The starting design was a 124-residue nanobody directed against an isoprenyl transferase from Bacillales. All structures and outcomes described here came from computational prediction, and none was confirmed by experiment.

Target sequence: MPALFKGFGRSQRASAAAVEQVEQPALDVKPRHIGLIMDGNGRWAQKRGLPRIAGHHAGMLAMKEAIRACDDFGIECVTLYAFSTENWKRPAAEVDYLMRLPEQFFRSEIDELVRRNVRVRFIGDTERLPAHTQETVRRAIQRTQHNTGMIVNFALNYGGRMEIVAAMERYAREVMEGRATVGQLTEATCDRYLDTAGLPPLDLVIRTSGEIRLSNFLLWQAAYAELWFTDVLWPDFTRDDLYQAICDYAKRKRRFGAIE

Starting nanobody sequence: DVQLVESGGGLVQPGGSLRLSCAYSGSVDSIQEYDWYRQAPGKERELVAGIFAGSTYYADSTNYADSVKGRFTISRDSAKNTVYLQMNSLKPEDTAVYYCNASVIEDLYFIEYWGQGTQVTVSS

Modelled complex:
Amino acid sequence: MPALFKGFGRSQRASAAAVEQVEQPALDVKPRHIGLIMDGNGRWAQKRGLPRIAGHHAGMLAMKEAIRACDDFGIECVTLYAFSTENWKRPAAEVDYLMRLPEQFFRSEIDELVRRNVRVRFIGDTERLPAHTQETVRRAIQRTQHNTGMIVNFALNYGGRMEIVAAMERYAREVMEGRATVGQLTEATCDRYLDTAGLPPLDLVIRTSGEIRLSNFLLWQAAYAELWFTDVLWPDFTRDDLYQAICDYAKRKRRFGAIE
Amino acid sequence: DVQLVESGGGLVQPGGSLRLSCAYSGSVDSIQEYDWYRQAPGKERELVAGIFAGSTYYADSTNYADSVKGRFTISRDSAKNTVYLQMNSLKPEDTAVYYCNASVIEDLYFIEYWGQGTQVTVSS
């Protein structure tokens, strides 16, 4: 190559390109199962003077991107707090609207989830949902049930306290039917009776919107999970925010990992 | 496609009342929210009141900007395909062009329809 570029040489300091490069390091320590409490859609819309459904729409787009990011980062399972048992207290027209959102989401996204080898799963009392919502749930499971990649687990009409009660009742019924005995329910075996049976242990719970509490989300499962809270409202939650939460998880594990 | 036509604006004295109407037509069965906005001269458009469209089994659900709570009431008559804004105890700062908006989420697209607006003037 001719001498012209020799004359332009790097007479200056270190390369500007090297100074401006920011790379996300490979994630060698990462959670297997992440729980997301996707809070702040309403507040996001209110602050912008937008309709309430604009906040829900922006939240659905953020959820789509968070699922993609979890898959890209090699996360094994993500559980999304999509509709809590306490959400029935909202005005009835809003609840009716929220019950239609799963149809909108899966009509748009199911083909990509299938292409990504994602397996869709649900927890919560889905049998009390409207019939059209139940059909959406069944179709999402059927379309993805043979996939072997990341599990996307939707908590729909879910509450952690109700899950624990249901687990207790399930164990009690097995005892009455002669399939278990008193004393067989232990801390070690309780997981088998929960809706999350068969999923990787919950390692990290992320909550947006500045609140610092679990709000009945995965109460048993979160006993040893790292908790990560941010003031960011859910529609503003990005891939970079998720990456930062995972990095903070890794830092906490390296600091304490020798004692496990 | 959805069309929205506002009416009922006019001049009113402080403390007075007006009722705005928004007649909607077209593919309205999918509309999920109707809203009233207002825009005062030199100001940005702001949300005033909204109503989630209820089904046969659920009543409509309403919300309001803090500046109008207790004075304004949004309502919907689905038989007449009309959304109303009842404005009581009007103040000079309520002077604006009022716009009707209808919105829907369809396959993750947020779609809005706007009326042309109706002028409300609160003046002695």

Residues are numbered sequentially along each chain, not by an antibody scheme. The nanobody sat on a mostly helical surface and used all of its CDR loops. In CDR1, E33 hydrogen-bonded to the backbone of target R52 and I53, D35 lay against target P51, and Q32 met target Y97. In CDR2, F52 and Y58 covered the stretch from target A92 to Y97, with framework S61 and N63 beside target R52. CDR3 placed I105, L108 and F110 around target H57 and paired D107 with target R107.

After F52L, predicted binding to the target improved. The CDR2 phenylalanine had rested against target R52, I53, E94 and Y97, whereas leucine kept only E94 and Y97. Nearby, binder N63 gained a hydrogen bond to target R52, while binder S61 lost touch with target P91. The smaller side chain may have let the framework settle better around the arginine. This variant became the current lead.

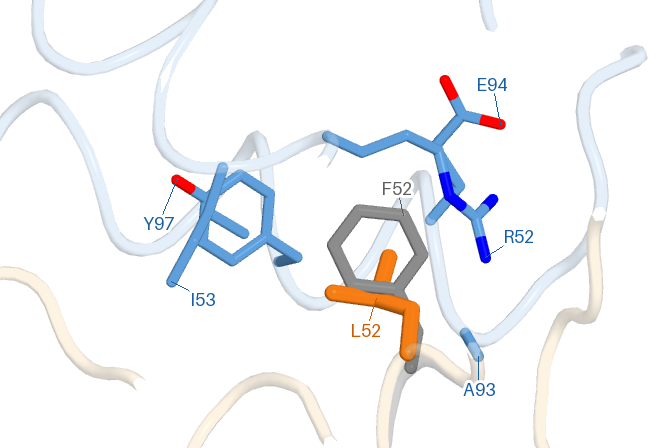
F52L beside target R52, I53, E94 and Y97, with the old side chain in gray, the new one in orange and target residues in blue. In every panel, a dashed line is a polar contact in that particular model; some don't hold up in repeat predictions, and the text doesn't count them.

I105N+Y109W, compared with the current lead, produced far looser predicted binding, and no reliable pose emerged. In CDR3, I105 had lain against target I53, H57 and Q104, with a backbone hydrogen bond to Q104, while Y109 only grazed target H57. A polar amide may be a poor replacement for isoleucine on this partly nonpolar surface, and tryptophan may have been too bulky. The effects of the two substitutions could not be separated.

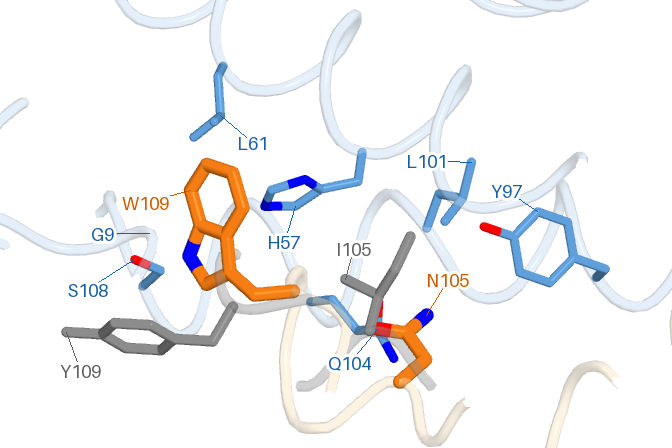
I105N+Y109W laid onto the earlier design's pose, near target H57, Y97 and Q104.

With L52M, the nanobody was predicted to bind the target more loosely. Methionine preserved the leucine's contacts with target E94 and Y97 and also reached target R52, so lost contact did not explain the decline. A flexible, unbranched chain may cost more to hold in place than leucine does. The current lead kept L52.

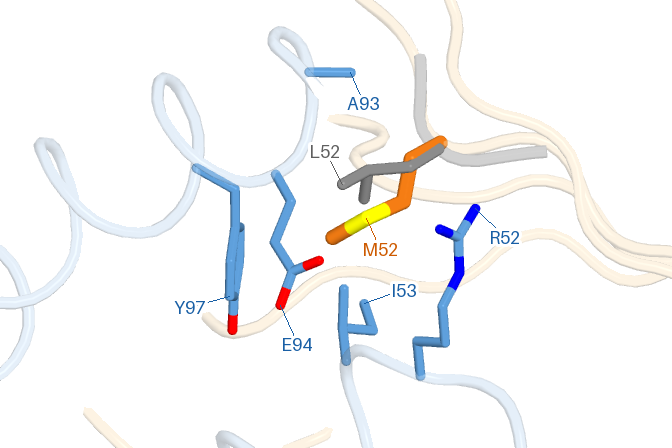
L52M among target R52, I53, A93, E94 and Y97.

For S103N, the computed consequence was much worse binding, with no dependable placement on the target. The CDR3 serine had made only glancing contact with target P51 and I53. So light a contact did not mean that the position was free to vary. Serine probably occupied a narrow space where a larger, polar amide had neither room nor a hydrogen-bonding partner.

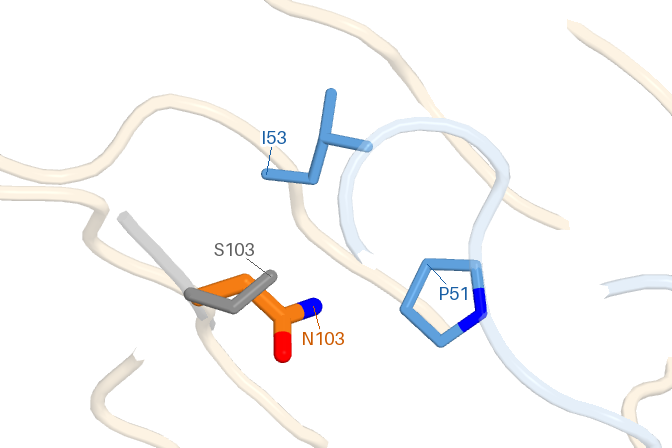
S103N next to target P51 and I53.

Modelled binding after D35Y was sharply reduced, and the complex could no longer be positioned with confidence. The CDR1 aspartate had sat directly against target P51. Aromatic rings often stack well on proline, but here the much larger tyrosine may have crowded a surface that was already in contact.

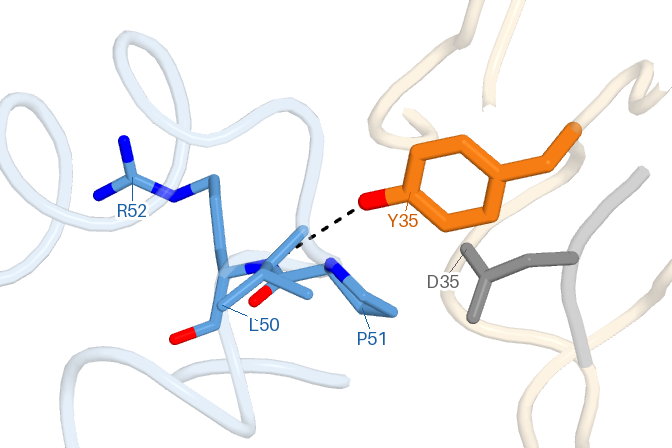
D35Y facing target L50, P51 and R52.

F110T, set against the current lead, gave far looser predicted binding and left the pose unresolved. The CDR3 phenylalanine had spanned target P51, I53, A54 and H57, a largely nonpolar patch well suited to a broad, flat ring. Threonine is short and partly polar, and it presumably left most of that patch uncovered.

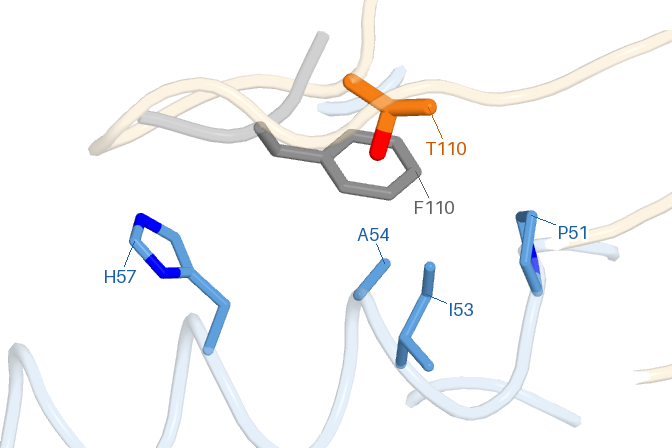
F110T at the patch formed by target P51, I53, A54 and H57.

With Q32D+Y109D, the nanobody was expected to bind much more loosely, again without a trustworthy pose. Q32 had leaned on the ring of target Y97, and Y109 had only brushed target H57. Each substitution introduced a short, negatively charged side chain, which is costly to shield from water without a partner. Either could have been responsible. Since Y109 had also been changed only in combination earlier, its own importance remained unknown.

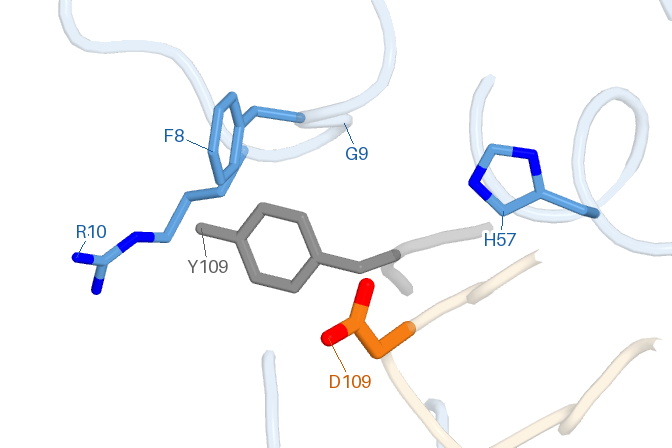
Y109D laid onto the earlier design's pose, near target F8, G9, R10 and H57.

The predicted consequence of F110Q was far worse binding, with no convincing complex. Glutamine has more reach than threonine, but it offered a polar amide where phenylalanine had covered target P51, I53, A54 and H57. Taken together, the two replacements suggested that this patch needs a large hydrophobic face and that length alone is insufficient.

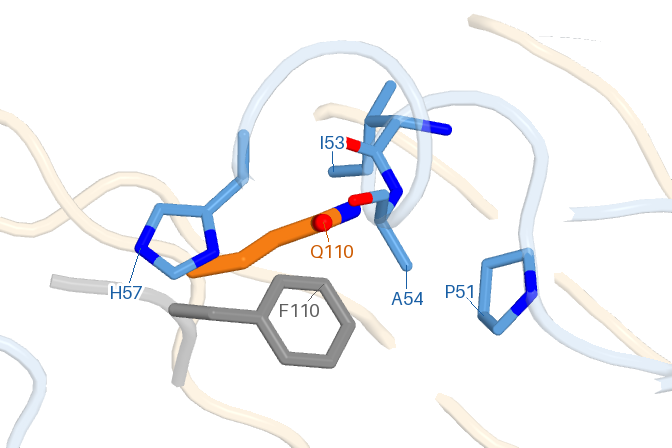
F110Q laid onto the earlier design's pose, beside target P51, I53, A54 and H57.

After L52Y, computed binding fell steeply, and no credible pose was found. Leucine had fitted against target E94 and Y97. Tyrosine restored the aromatic bulk of the original phenylalanine and added a hydroxyl at its tip. Because phenylalanine had supported a bound pose, the extra length or polarity of that hydroxyl was a plausible cause.

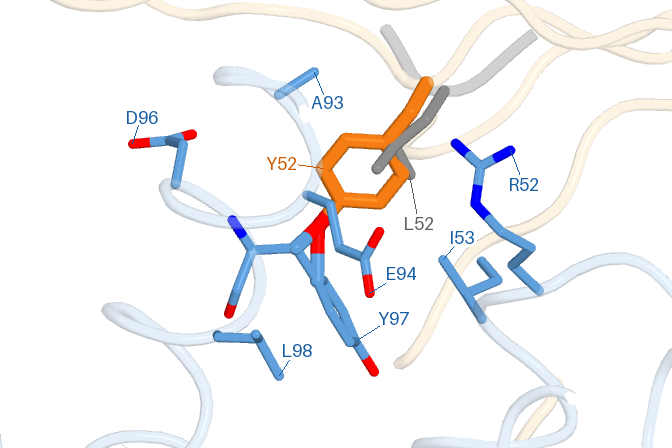
L52Y near target R52, I53, E94, D96 and Y97.

D107G, compared with the current lead, produced tighter predicted binding. The CDR3 aspartate had touched target R107 and formed a salt bridge with it. Glycine gave up both interactions and made a backbone hydrogen bond to target Q104, while the backbone bond from binder I105 to that residue disappeared. Exposed salt bridges often contribute little, and the flexibility of glycine may have let the loop lie more comfortably along the helix. The substitution was carried forward alongside F52L.

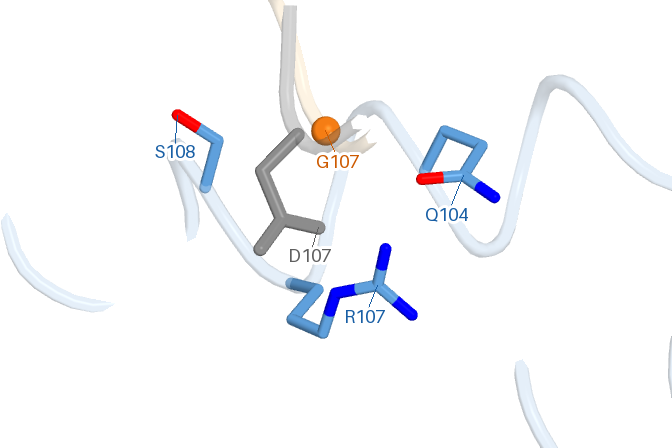
D107G beside target Q104, R107 and S108.

With L108V, the nanobody was modelled as binding far more loosely, and its position on the target became uncertain. This CDR3 leucine had reached among target M60, L61, F105, S108 and E109, and its backbone had hydrogen-bonded to target H57. Valine is also hydrophobic, but it is shorter and branches next to the backbone. It probably could not reach deeply enough into this pocket.

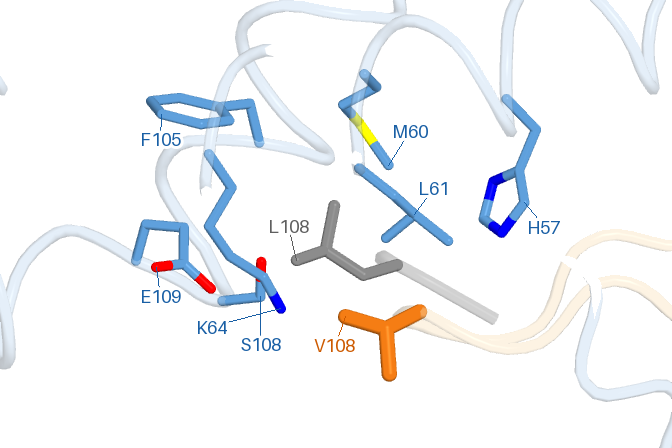
L108V at the pocket lined by target H57, M60, L61, F105, S108 and E109.

For S103M+L108F, the predicted result was much worse binding in a shifted pose. Methionine touched target P51, I53 and A54, where serine had met only I53. Phenylalanine kept the leucine's pocket neighbors and added target K64, but lost the backbone hydrogen bond to target H57. Binder L52, S61 and Y109 picked up new contacts, while binder E33 lost its hydrogen bonds to the backbone of target R52 and I53. The added bulk appeared to displace the nanobody at the expense of these bonds, although neither substitution could be singled out.

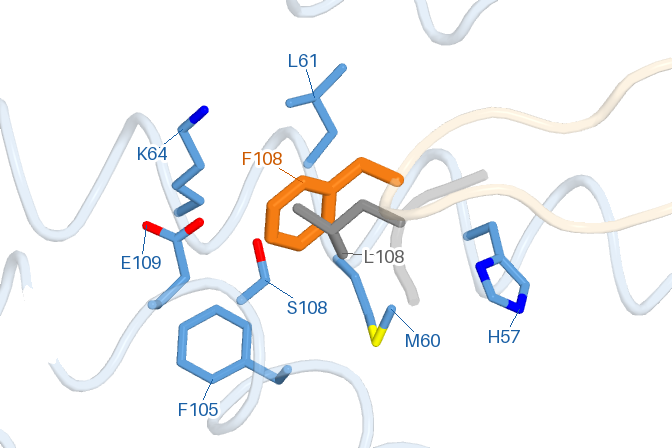
L108F among target H57, M60, L61, K64, F105, S108 and E109.

Predicted binding after L52G was greatly reduced. Glycine lost the leucine's contacts with target E94 and Y97 and only skimmed target R52. Binder Q32, E33 and Y58 also lost packing against target Y97, R52 and A92, respectively. New contacts from binder Y57 to target Y97 and from binder L108 to target K64 evidently did not compensate. Across the residues tried at position 52, a medium-sized, branched hydrophobic side chain seemed to fill the space best without crowding it.

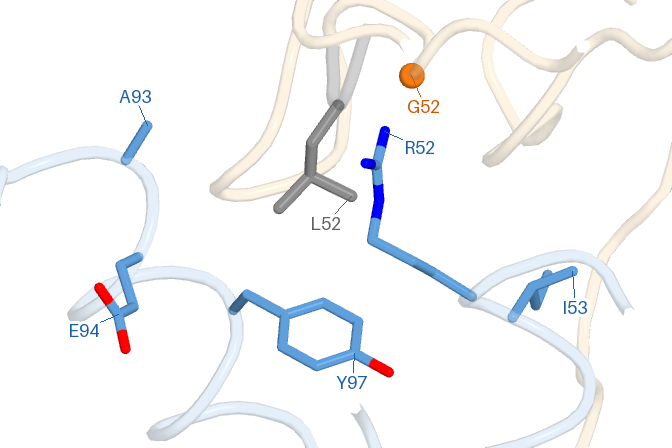
L52G facing target R52, I53, A93, E94 and Y97.

Y57G+E106D, relative to the current lead, gave tighter predicted binding. Position 57 in CDR2 made no persistent target contact as either tyrosine or glycine. In CDR3, E106 had only grazed target Q104 and R107, whereas the shorter aspartate formed a salt bridge with R107, restoring the pairing lost with D107G from the adjacent position. Binder S55 also gained side-chain and backbone hydrogen bonds to target D96, and the backbone of binder L108 gained one to target S108. Glycine may have freed CDR2 to approach D96, but the benefit could not be assigned to either substitution alone. Both entered the current lead.

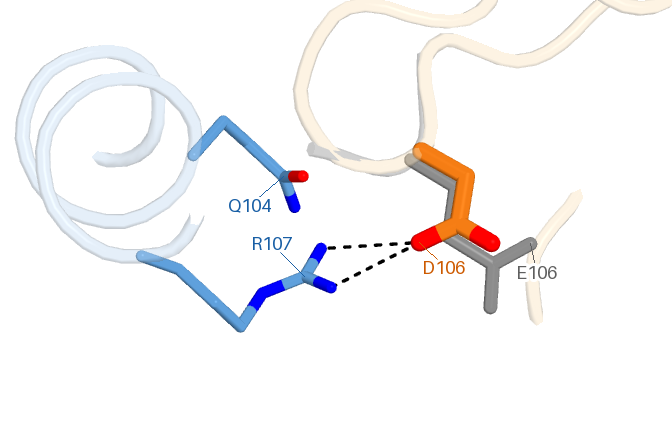
E106D beside target Q104 and R107.

With Y58W, the nanobody was predicted to bind far more loosely. Tryptophan retained the CDR2 tyrosine's contacts with target A92 and D96, reached target V95 and hydrogen-bonded to D96. Binder Q32, L52 and S61 also made new contacts. However, Q32 left target Y97, and binder E33 lost both its packing on target R52 and its hydrogen bond to that residue's backbone. The larger ring seemed to gain locally while unseating CDR1, and it was not kept.

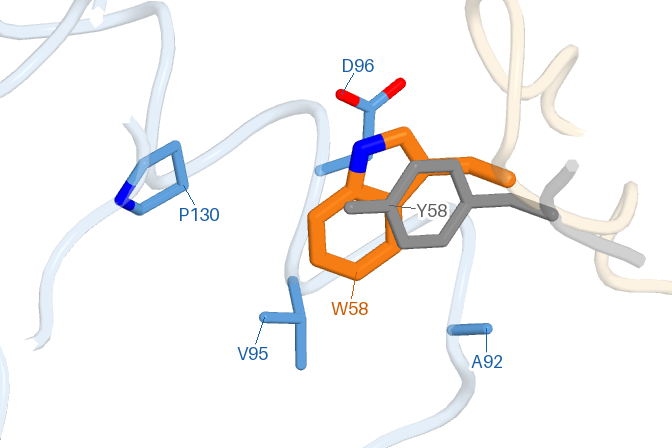
Y58W near target A92, V95 and D96.

The best design overall carried F52L+Y57G+E106D+D107G. Its predicted binding was far better than that of the starting design, and its interface was modelled with confidence.

Final nanobody sequence: DVQLVESGGGLVQPGGSLRLSCAYSGSVDSIQEYDWYRQAPGKERELVAGILAGSTGYADSTNYADSVKGRFTISRDSAKNTVYLQMNSLKPEDTAVYYCNASVIDGLYFIEYWGQGTQVTVSS

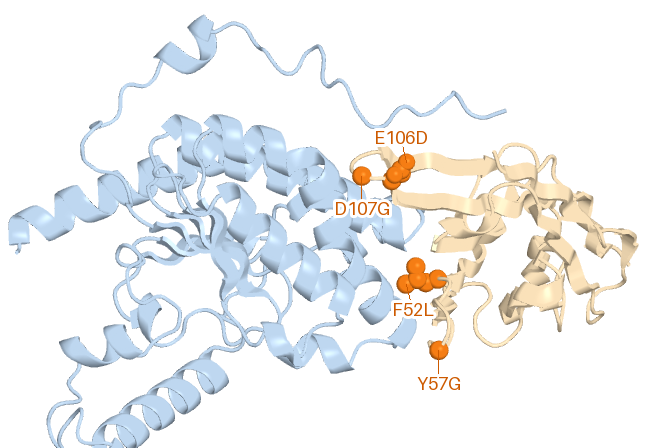
The whole final complex, with the target in pale blue, the nanobody in pale orange and the side chains that differ from the start as orange spheres.

For this target, the predictions favored closely fitted hydrophobic side chains: binder F110 over target P51, I53, A54 and H57, L108 in the pocket by target M60 and L61, and L52 beside target E94. I105 also stayed against target I53 and H57, though it was never varied alone. Around these, the best design used binder E33 to bond to the backbone of target R52 and I53, S61 and N63 to hold target R52, S55 to bond to target D96, and D106 to pair with target R107. Position 107 did better as glycine than as aspartate.

The predictions disfavored enlarging binder D35, S103 or Y58, shortening L108, making position 110 polar, and replacing L52 with an aromatic residue, methionine or glycine. Additional contacts did not guarantee better predicted binding, and they accompanied large declines whenever binder E33 lost its hold on target R52.